Scientist: The target is a tetratricopeptide repeat protein from Erysipelotrichaceae, with the sequence: MNFDQQIYKAMILMDKGRENDAITCLKNCIEQAGENMLACARAHGILGEVYCELEDYASAKEHFEYLVEHQNTLETLYDDALSEEIENAKKNLQNMNS

The starting nanobody is: QVQLQESGGGLVQAGGSLRLSCAGSGRSGIFAVMAWFRQAPGKEREFVSSIDASGDYTVYRDSVKGRFTIARDNAANAVYLQMNSLKPEDTAVYYCAAAYPDSTDIYWGQGTQVTVSS

Predicted complex (target, then binder):
């Protein structure tokens, strides 16, 4: 599985206003990621944003919470590869609680 | 109970090489990510390198790029660090760390001493 291509495809679908198709793409990415925590975390981050576009904040919250829940592992073992995604998830969750 | 055991440390002259190994036991399944850290006396533990489950995504601390190579063997549930062109500043206790895909826990080894003499 080329997860970078799947992520890129989902972003293009988002740009075209095809949010439901982007969700399907990203959910398949998570299902197929298996042990690939980096790909899984990236997909969750984008899914959170897609659900925000659709104003489904309950679903968006679940996906952003994945990143925050695993923040220690991701920041410790992946260095700074996911720093932007984690920061974005935290900002979005904070905005939802205010 | 998950355990990580490092080996391969020792004393080496500057410019020399060592290969560290770390094996996981106590649970089936492969780690999502395995990593090496090091801690010199009087300093904080610092990241050295990591490798994901596929083996295709690797990260290196800038000061070791080109000299150290991380690799993993999922069948052996193990990670390796090939250290070339060693310098005295690489002297430290080297720790193995790992996490499972759905775990919030990081597992740490006990450490192996690497000493690089001038």
């Amino acid at each position: 599985m080329n997860f970078d291509q799947q992520i890129y495809k989902a972003m293009i679908l988002m740009d075209k206003g095809r949010e439901n198709d982007a969700i399907t793409c990203l959910k398949n990415c998570i299902e197929q990621a298996g042990e690939n925590m980096l790909a899984c975390a990236r997909a969750h981050g984008i899914l959170g944003e897609v659900y925000c576009e659709l104003e489904d904040y309950a679903s968006a919250k679940e996906h952003f919470e994945y990143l925050v829940e695993h923040q220690n592992t991701l920041e410790t073992l992946y260095d700074d590869a996911l720093s932007e995604e984690i920061e974005n998830a935290k900002k979005n969750l904070q905005n939802m609680n205010s | 109970q998950v355990q990580l055991q490092e080996s391969g440390g020792g004393l080496v002259q500057a410019g020399g090489s060592l290969r560290l190994s770390c094996a996981g036991s106590g649970r089936s399944g492969i780690f999502a990510v395995m990593a090496w850290f090091r801690q010199a006396p009087g300093k904080e533990r610092e990241f050295v390198s990591s490798i994901d489950a596929s083996g295709d995504y690797t990260v290196y601390r800038d000061s070791v790029k080109g000299r150290f190579t991380i690799a993993r063997d999922n069948a052996a549930n193990a990670v390796y660090l090939q250290m070339n062109s060693l310098k005295p500043e690489d002297t430290a206790v080297y720790y193995c760390a790992a996490a499972y895909p759905d775990s919030t826990d990081i597992y740490w080894g006990q450490g192996t001493q690497v000493t690089v003499s001038s």

Colleague: All structures and binding outcomes here come from prediction rather than measurement.

Scientist: Numbering sequentially along each chain, the first trial changes the binder's CDR3: I to V at position 106. How does it compare with the starting design, our reference?

Colleague: It is expected to reduce affinity. I106 lies against N72, T73, T76 and L77 on a target helix, and with valine the complex can't be modelled reliably. Valine keeps the branching but is a carbon shorter, so isoleucine's extra reach probably helps cover this patch.

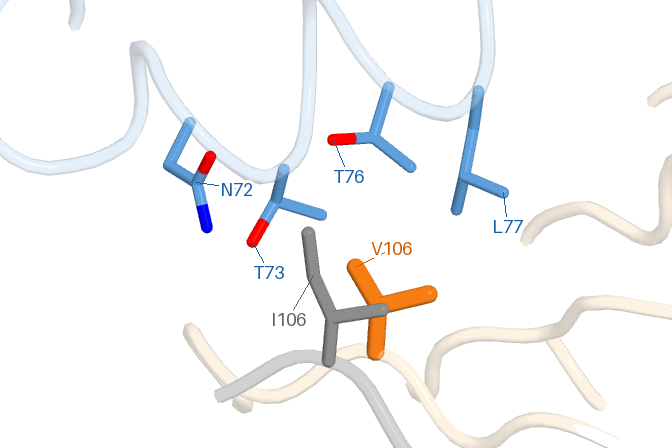
I to V at position 106 beside target N72, T73, T76 and L77, with the old side chain gray, the new one orange and target residues blue. Dashes in these pictures mark polar contacts in a single prediction; the text goes by what most predictions agree on, which may be fewer bonds.

Scientist: What about Y to Q at position 100, also in CDR3?

Colleague: That scores far below the reference. Y100 only grazes the target's M37, yet the glutamine variant has no dependable placement. So faint a contact doesn't explain the loss, though the aromatic ring may support the binder's own loop.

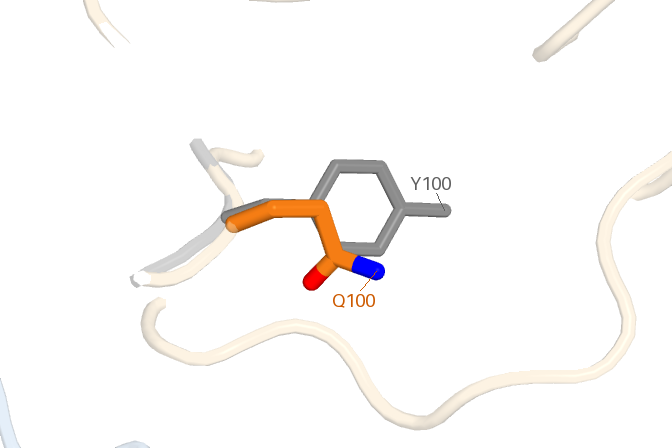
Y to Q at position 100, with no target residue near enough to be drawn.

Scientist: In CDR1, what does I to G at position 30 do?

Colleague: The swap is expected to reduce affinity. I30 rests against the target's E35, while the glycine version leaves the binding geometry uncertain. Glycine removes the side chain and frees the backbone, and either effect could unsettle the loop.

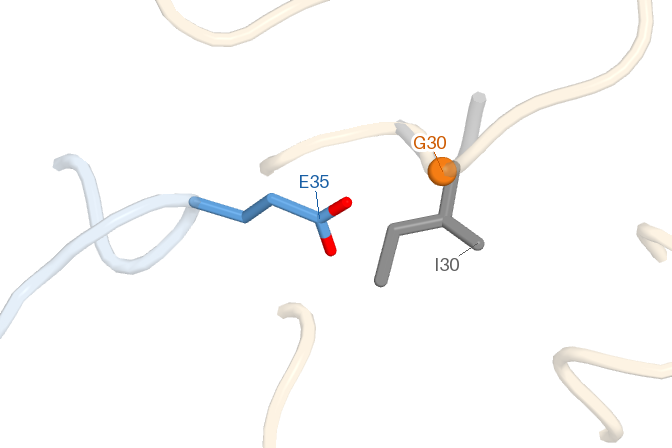
I to G at position 30, near target E35.

Scientist: And P to V at position 101, in CDR3?

Colleague: It scores about level with the reference. Proline touches the target's E35, and valine keeps that contact while reaching M37. The binder's T104 also picks up the target's H70. These additions bring no clear benefit, so proline stays.

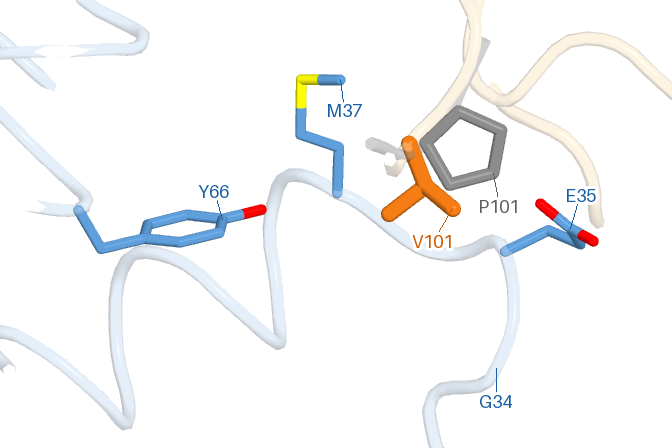
P to V at position 101, with target G34, E35, M37 and Y66.

Scientist: At the same site, how does P to H at position 101 fare?

Colleague: Predicted affinity is essentially unchanged. Histidine lies against the target's E35, as proline does, and adds a hydrogen bond to it. Such a bond may merely replace those both groups make with water. With valine also tolerated, proline's rigid ring seems dispensable, though neither swap is kept.

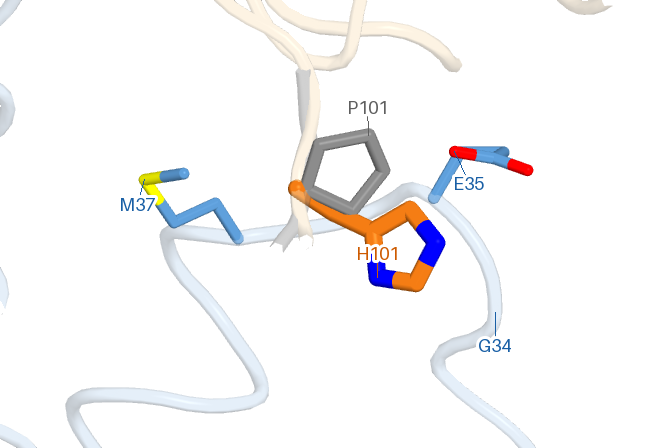
P to H at position 101, with target G34, E35 and M37.

Scientist: Next is A to H at position 99, near the start of CDR3.

Colleague: A large reduction in affinity is expected. A99 makes only glancing contact with the target's T73 and L77, and the histidine variant finds no convincing fit. The likely problem is too little room for a ring where a methyl group sits.

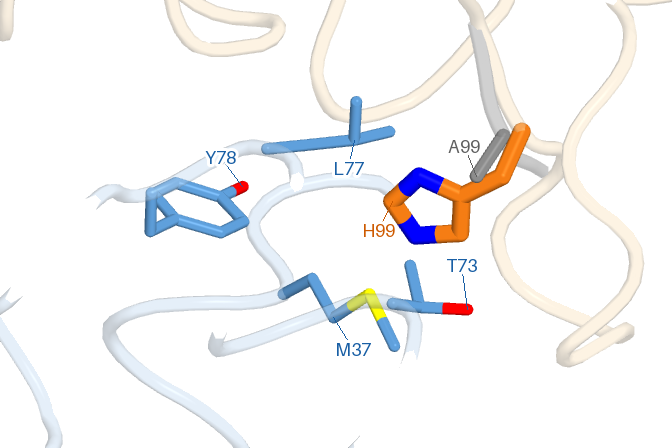
A to H at position 99, laid onto the earlier design's pose, with target M37, T73, L77 and Y78.

Scientist: Further along that loop, what comes of D to H at position 105?

Colleague: The two designs score about the same. D105 just brushes the target's T73, and histidine makes no consistent contact with the target. Losing the negative charge has little effect, which suggests this side chain contributes little to the interface. The reference keeps its aspartate.

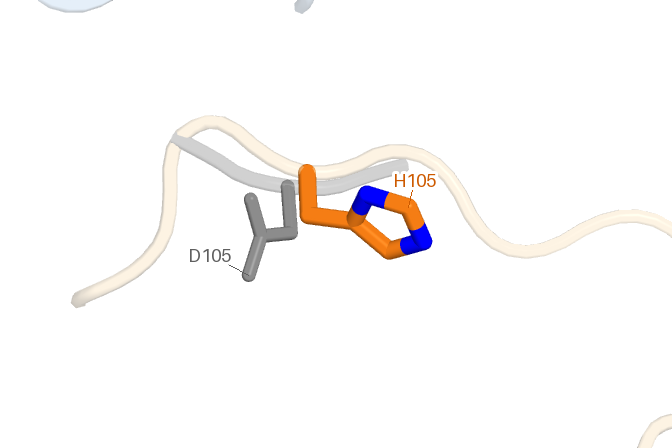
D to H at position 105, with no target residue within drawing range.

Scientist: How about S to I at position 103, still in CDR3?

Colleague: This one scores below the reference. Serine sits lightly against the target's M37, H70 and T73, and with isoleucine the predicted docking becomes unreliable. A bulky, branched side chain may crowd that spot or disfavor the turn of the loop. Light contact needn't mean there is space to fill.

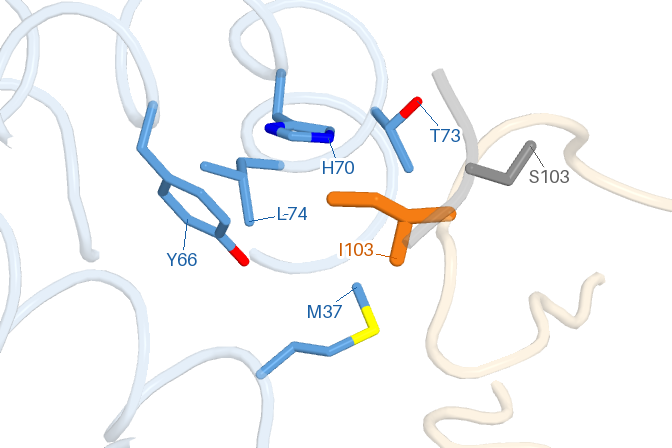
S to I at position 103, with target M37, Y66, H70, T73 and L74.

Scientist: Moving to CDR2, what happens with Y to I at position 57?

Colleague: Affinity is expected to fall. Y57 leans on the target's L38 and Y78, whereas the isoleucine variant has no well-defined position on the target. Isoleucine is hydrophobic too, so I infer that this patch prefers the broad, flat face of an aromatic ring.

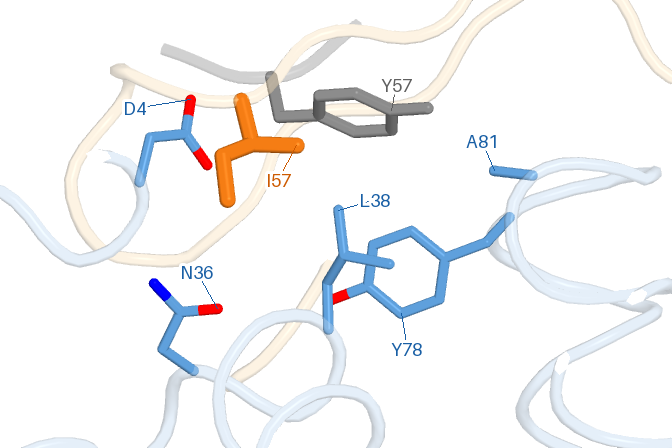
Y to I at position 57, with target D4, N36, L38, Y78 and A81.

Scientist: Back in CDR3, there is A to G at position 99.

Colleague: It scores far below the reference. The methyl group that skims the target's T73 and L77 is gone, and no trustworthy complex emerges. Since histidine also costs heavily, the site seems to need something small that still fills space and restrains the backbone.

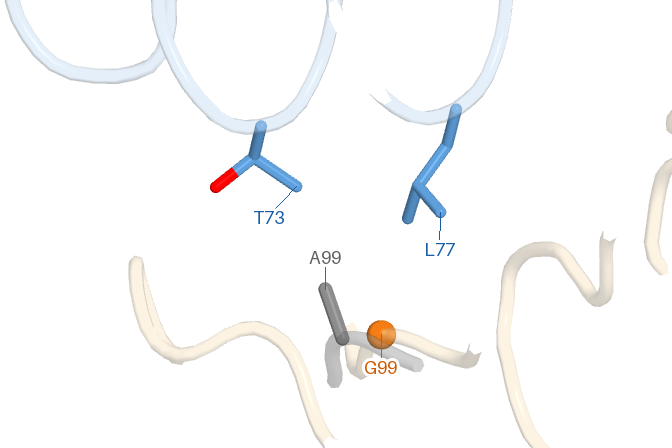
A to G at position 99, beside target T73 and L77.

Scientist: What does I to R at position 30 give in CDR1?

Colleague: No real change in affinity is expected. Arginine keeps isoleucine's contact with the target's E35 and adds a salt bridge to it, but charge pairs near solvent often yield little net gain. Given the glycine result, having a side chain here may matter more than its charge. I30 remains.

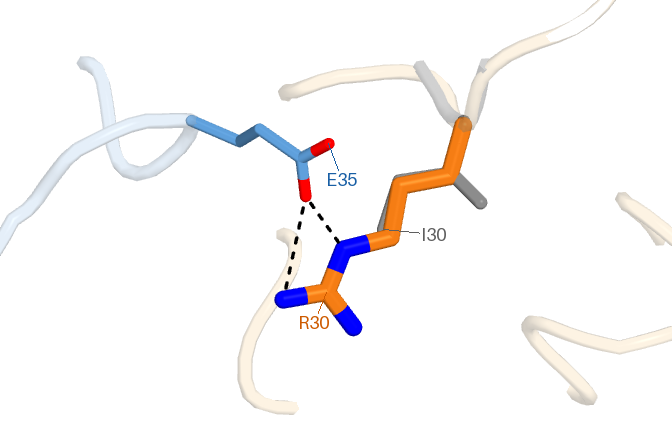
I to R at position 30, next to target E35.

Scientist: And S to G at position 50, in CDR2?

Colleague: That swap is expected to reduce affinity sharply. S50 forms a hydrogen bond to the backbone of the target's L77, and the glycine design can't be placed with any certainty. Glycine has no hydroxyl to offer, so the result suggests that this bond helps anchor the nanobody.

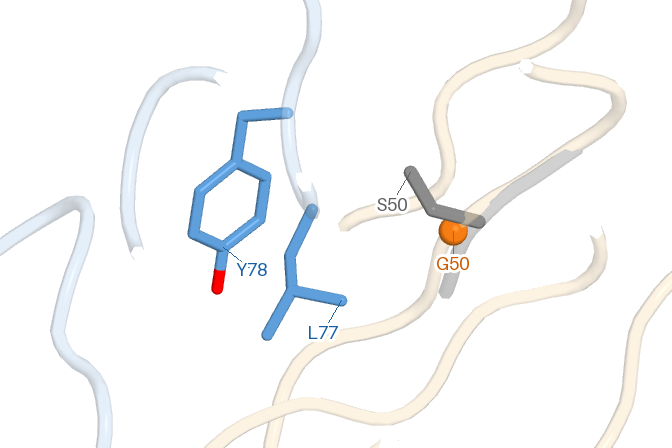
S to G at position 50, with target L77 and Y78.

Scientist: In CDR1 again, how does A to L at position 32 turn out?

Colleague: The variant scores well below the reference, a large drop. A32 nestles against the target's M37, but with leucine the models give no credible arrangement. Although leucine often pairs well with methionine, the surfaces here are probably too close to admit it.

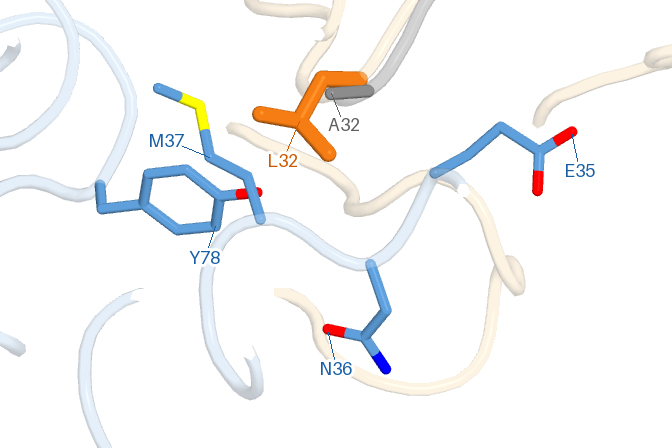
A to L at position 32, laid onto the earlier design's pose, with target E35, N36, M37 and Y78.

Scientist: Returning to CDR2, what of S to D at position 50?

Colleague: It is expected to reduce affinity greatly. Serine's hydrogen bond to the target's L77 backbone gives way to an unresolved binding mode. Aspartate is polar, but it normally can't donate a hydrogen bond, and it brings a negative charge near the target's D79. Together with glycine, this points to a need for a small, neutral donor.

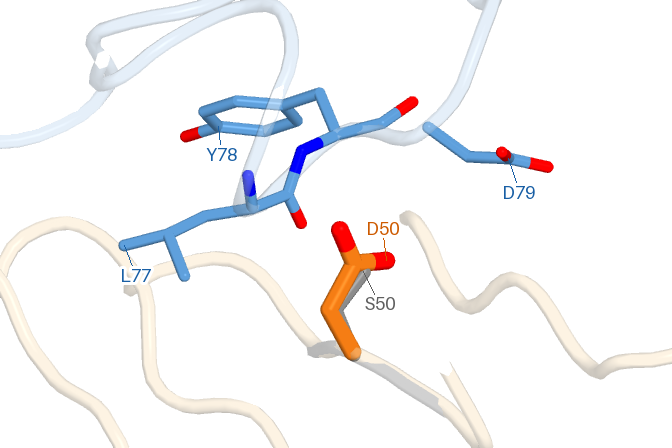
S to D at position 50, laid onto the earlier design's pose, with target L77, Y78 and D79.

Scientist: Also in CDR2, there is A to V at position 53.

Colleague: This is expected to enhance affinity, and the variant becomes the reference. Alanine touches the target's E35, while valine reaches both E35 and N36. Its added methyl groups plausibly fit this target loop more closely. Meanwhile the binder's I30 loses its contact with E35, so that contact appears unnecessary once valine is present.

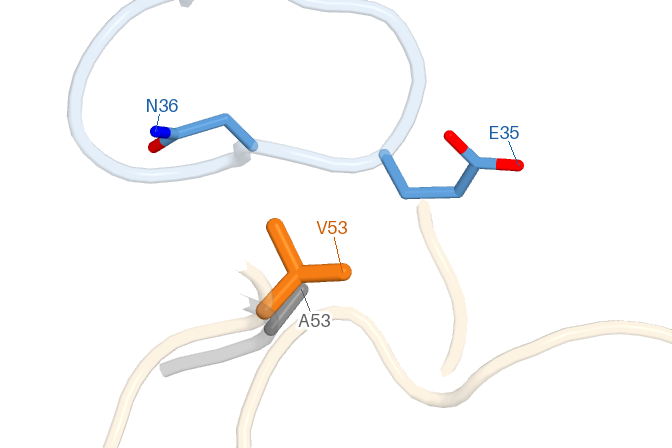
A to V at position 53, beside target E35 and N36.

Scientist: With V53 in place, what does Y to W at position 57 do in CDR2?

Colleague: It scores far above the reference and takes over that role, carrying both swaps. Tryptophan meets the same target residues as tyrosine, L38 and Y78, so new partners don't account for the gain. Its larger ring system probably covers them more fully, which agrees with the loss seen for the smaller, nonaromatic isoleucine.

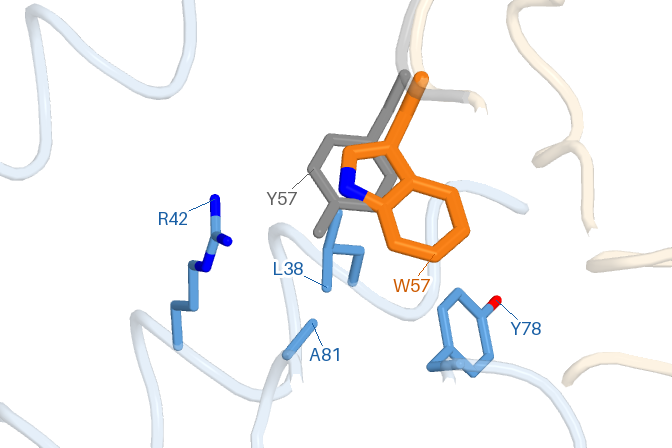
Y to W at position 57, with target L38, R42, Y78 and A81.

Scientist: And on that design, V to R at position 59, further along CDR2?

Colleague: It scores on a par with the reference, so valine stays. Both side chains lie against the target's D79, and no salt bridge appears with arginine. Placing opposite charges close together doesn't ensure that they pair.

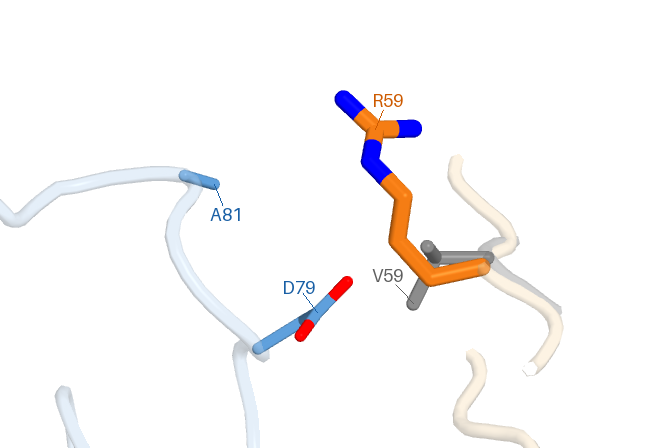
V to R at position 59, with target D79 and A81.

Scientist: Which design comes out best overall?

Colleague: The one with A to V at position 53 and Y to W at position 57. It scores far above the starting nanobody, although its predicted interface is only moderately confident. Its sequence is: QVQLQESGGGLVQAGGSLRLSCAGSGRSGIFAVMAWFRQAPGKEREFVSSIDVSGDWTVYRDSVKGRFTIARDNAANAVYLQMNSLKPEDTAVYYCAAAYPDSTDIYWGQGTQVTVSS

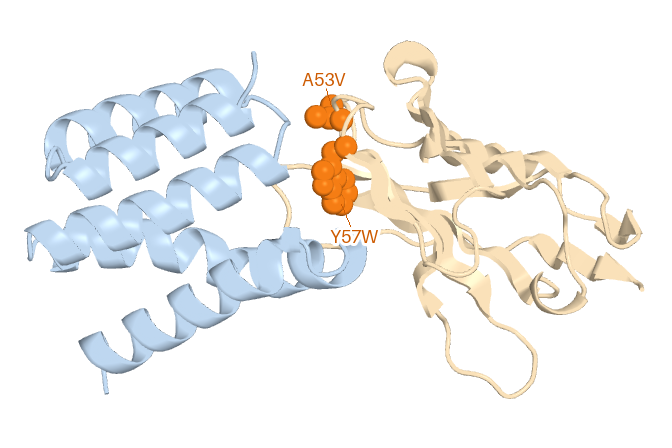
The whole final complex, with the target pale blue, the binder pale orange and the side chains that differ from the start as orange spheres.

Scientist: So what does this target want from a binder?

Colleague: The predictions favor close, largely hydrophobic coverage of two neighboring stretches of the target, E35 to L38 and N72 to D79. They call for a large aromatic at binder position 57 against L38 and Y78, with tryptophan the best of those tried, and valine at 53 against E35 and N36. They also favor serine at 50 for its hydrogen bond to the L77 backbone, and isoleucine at 106 along the helix from N72 to L77.

Around these, the binder's V33 meets L77 and Y78, and T104 meets E69. From the framework, F37 rests on T76 and L77, F47 on D79, and W108 on T76. None of these binder residues is varied, so their preferences remain open.

Scientist: And what should a designer avoid?

Colleague: The predictions argue against bulk at binder positions 32, 99 and 103, where alanine, alanine and serine are favored. They also disfavor glycine at 30, 50 or 99, aspartate at 50, valine at 106, isoleucine at 57, and giving up Y100 for glutamine, despite that tyrosine's faint contact. Positions 59, 101 and 105 tolerate the swaps tried, as does 30 with arginine. But adding a positive charge or a hydrogen bond beside the target's E35 or D79 brings no clear predicted gain. The expected gains come from larger hydrophobic side chains at the CDR2 sites that appear to have room for them.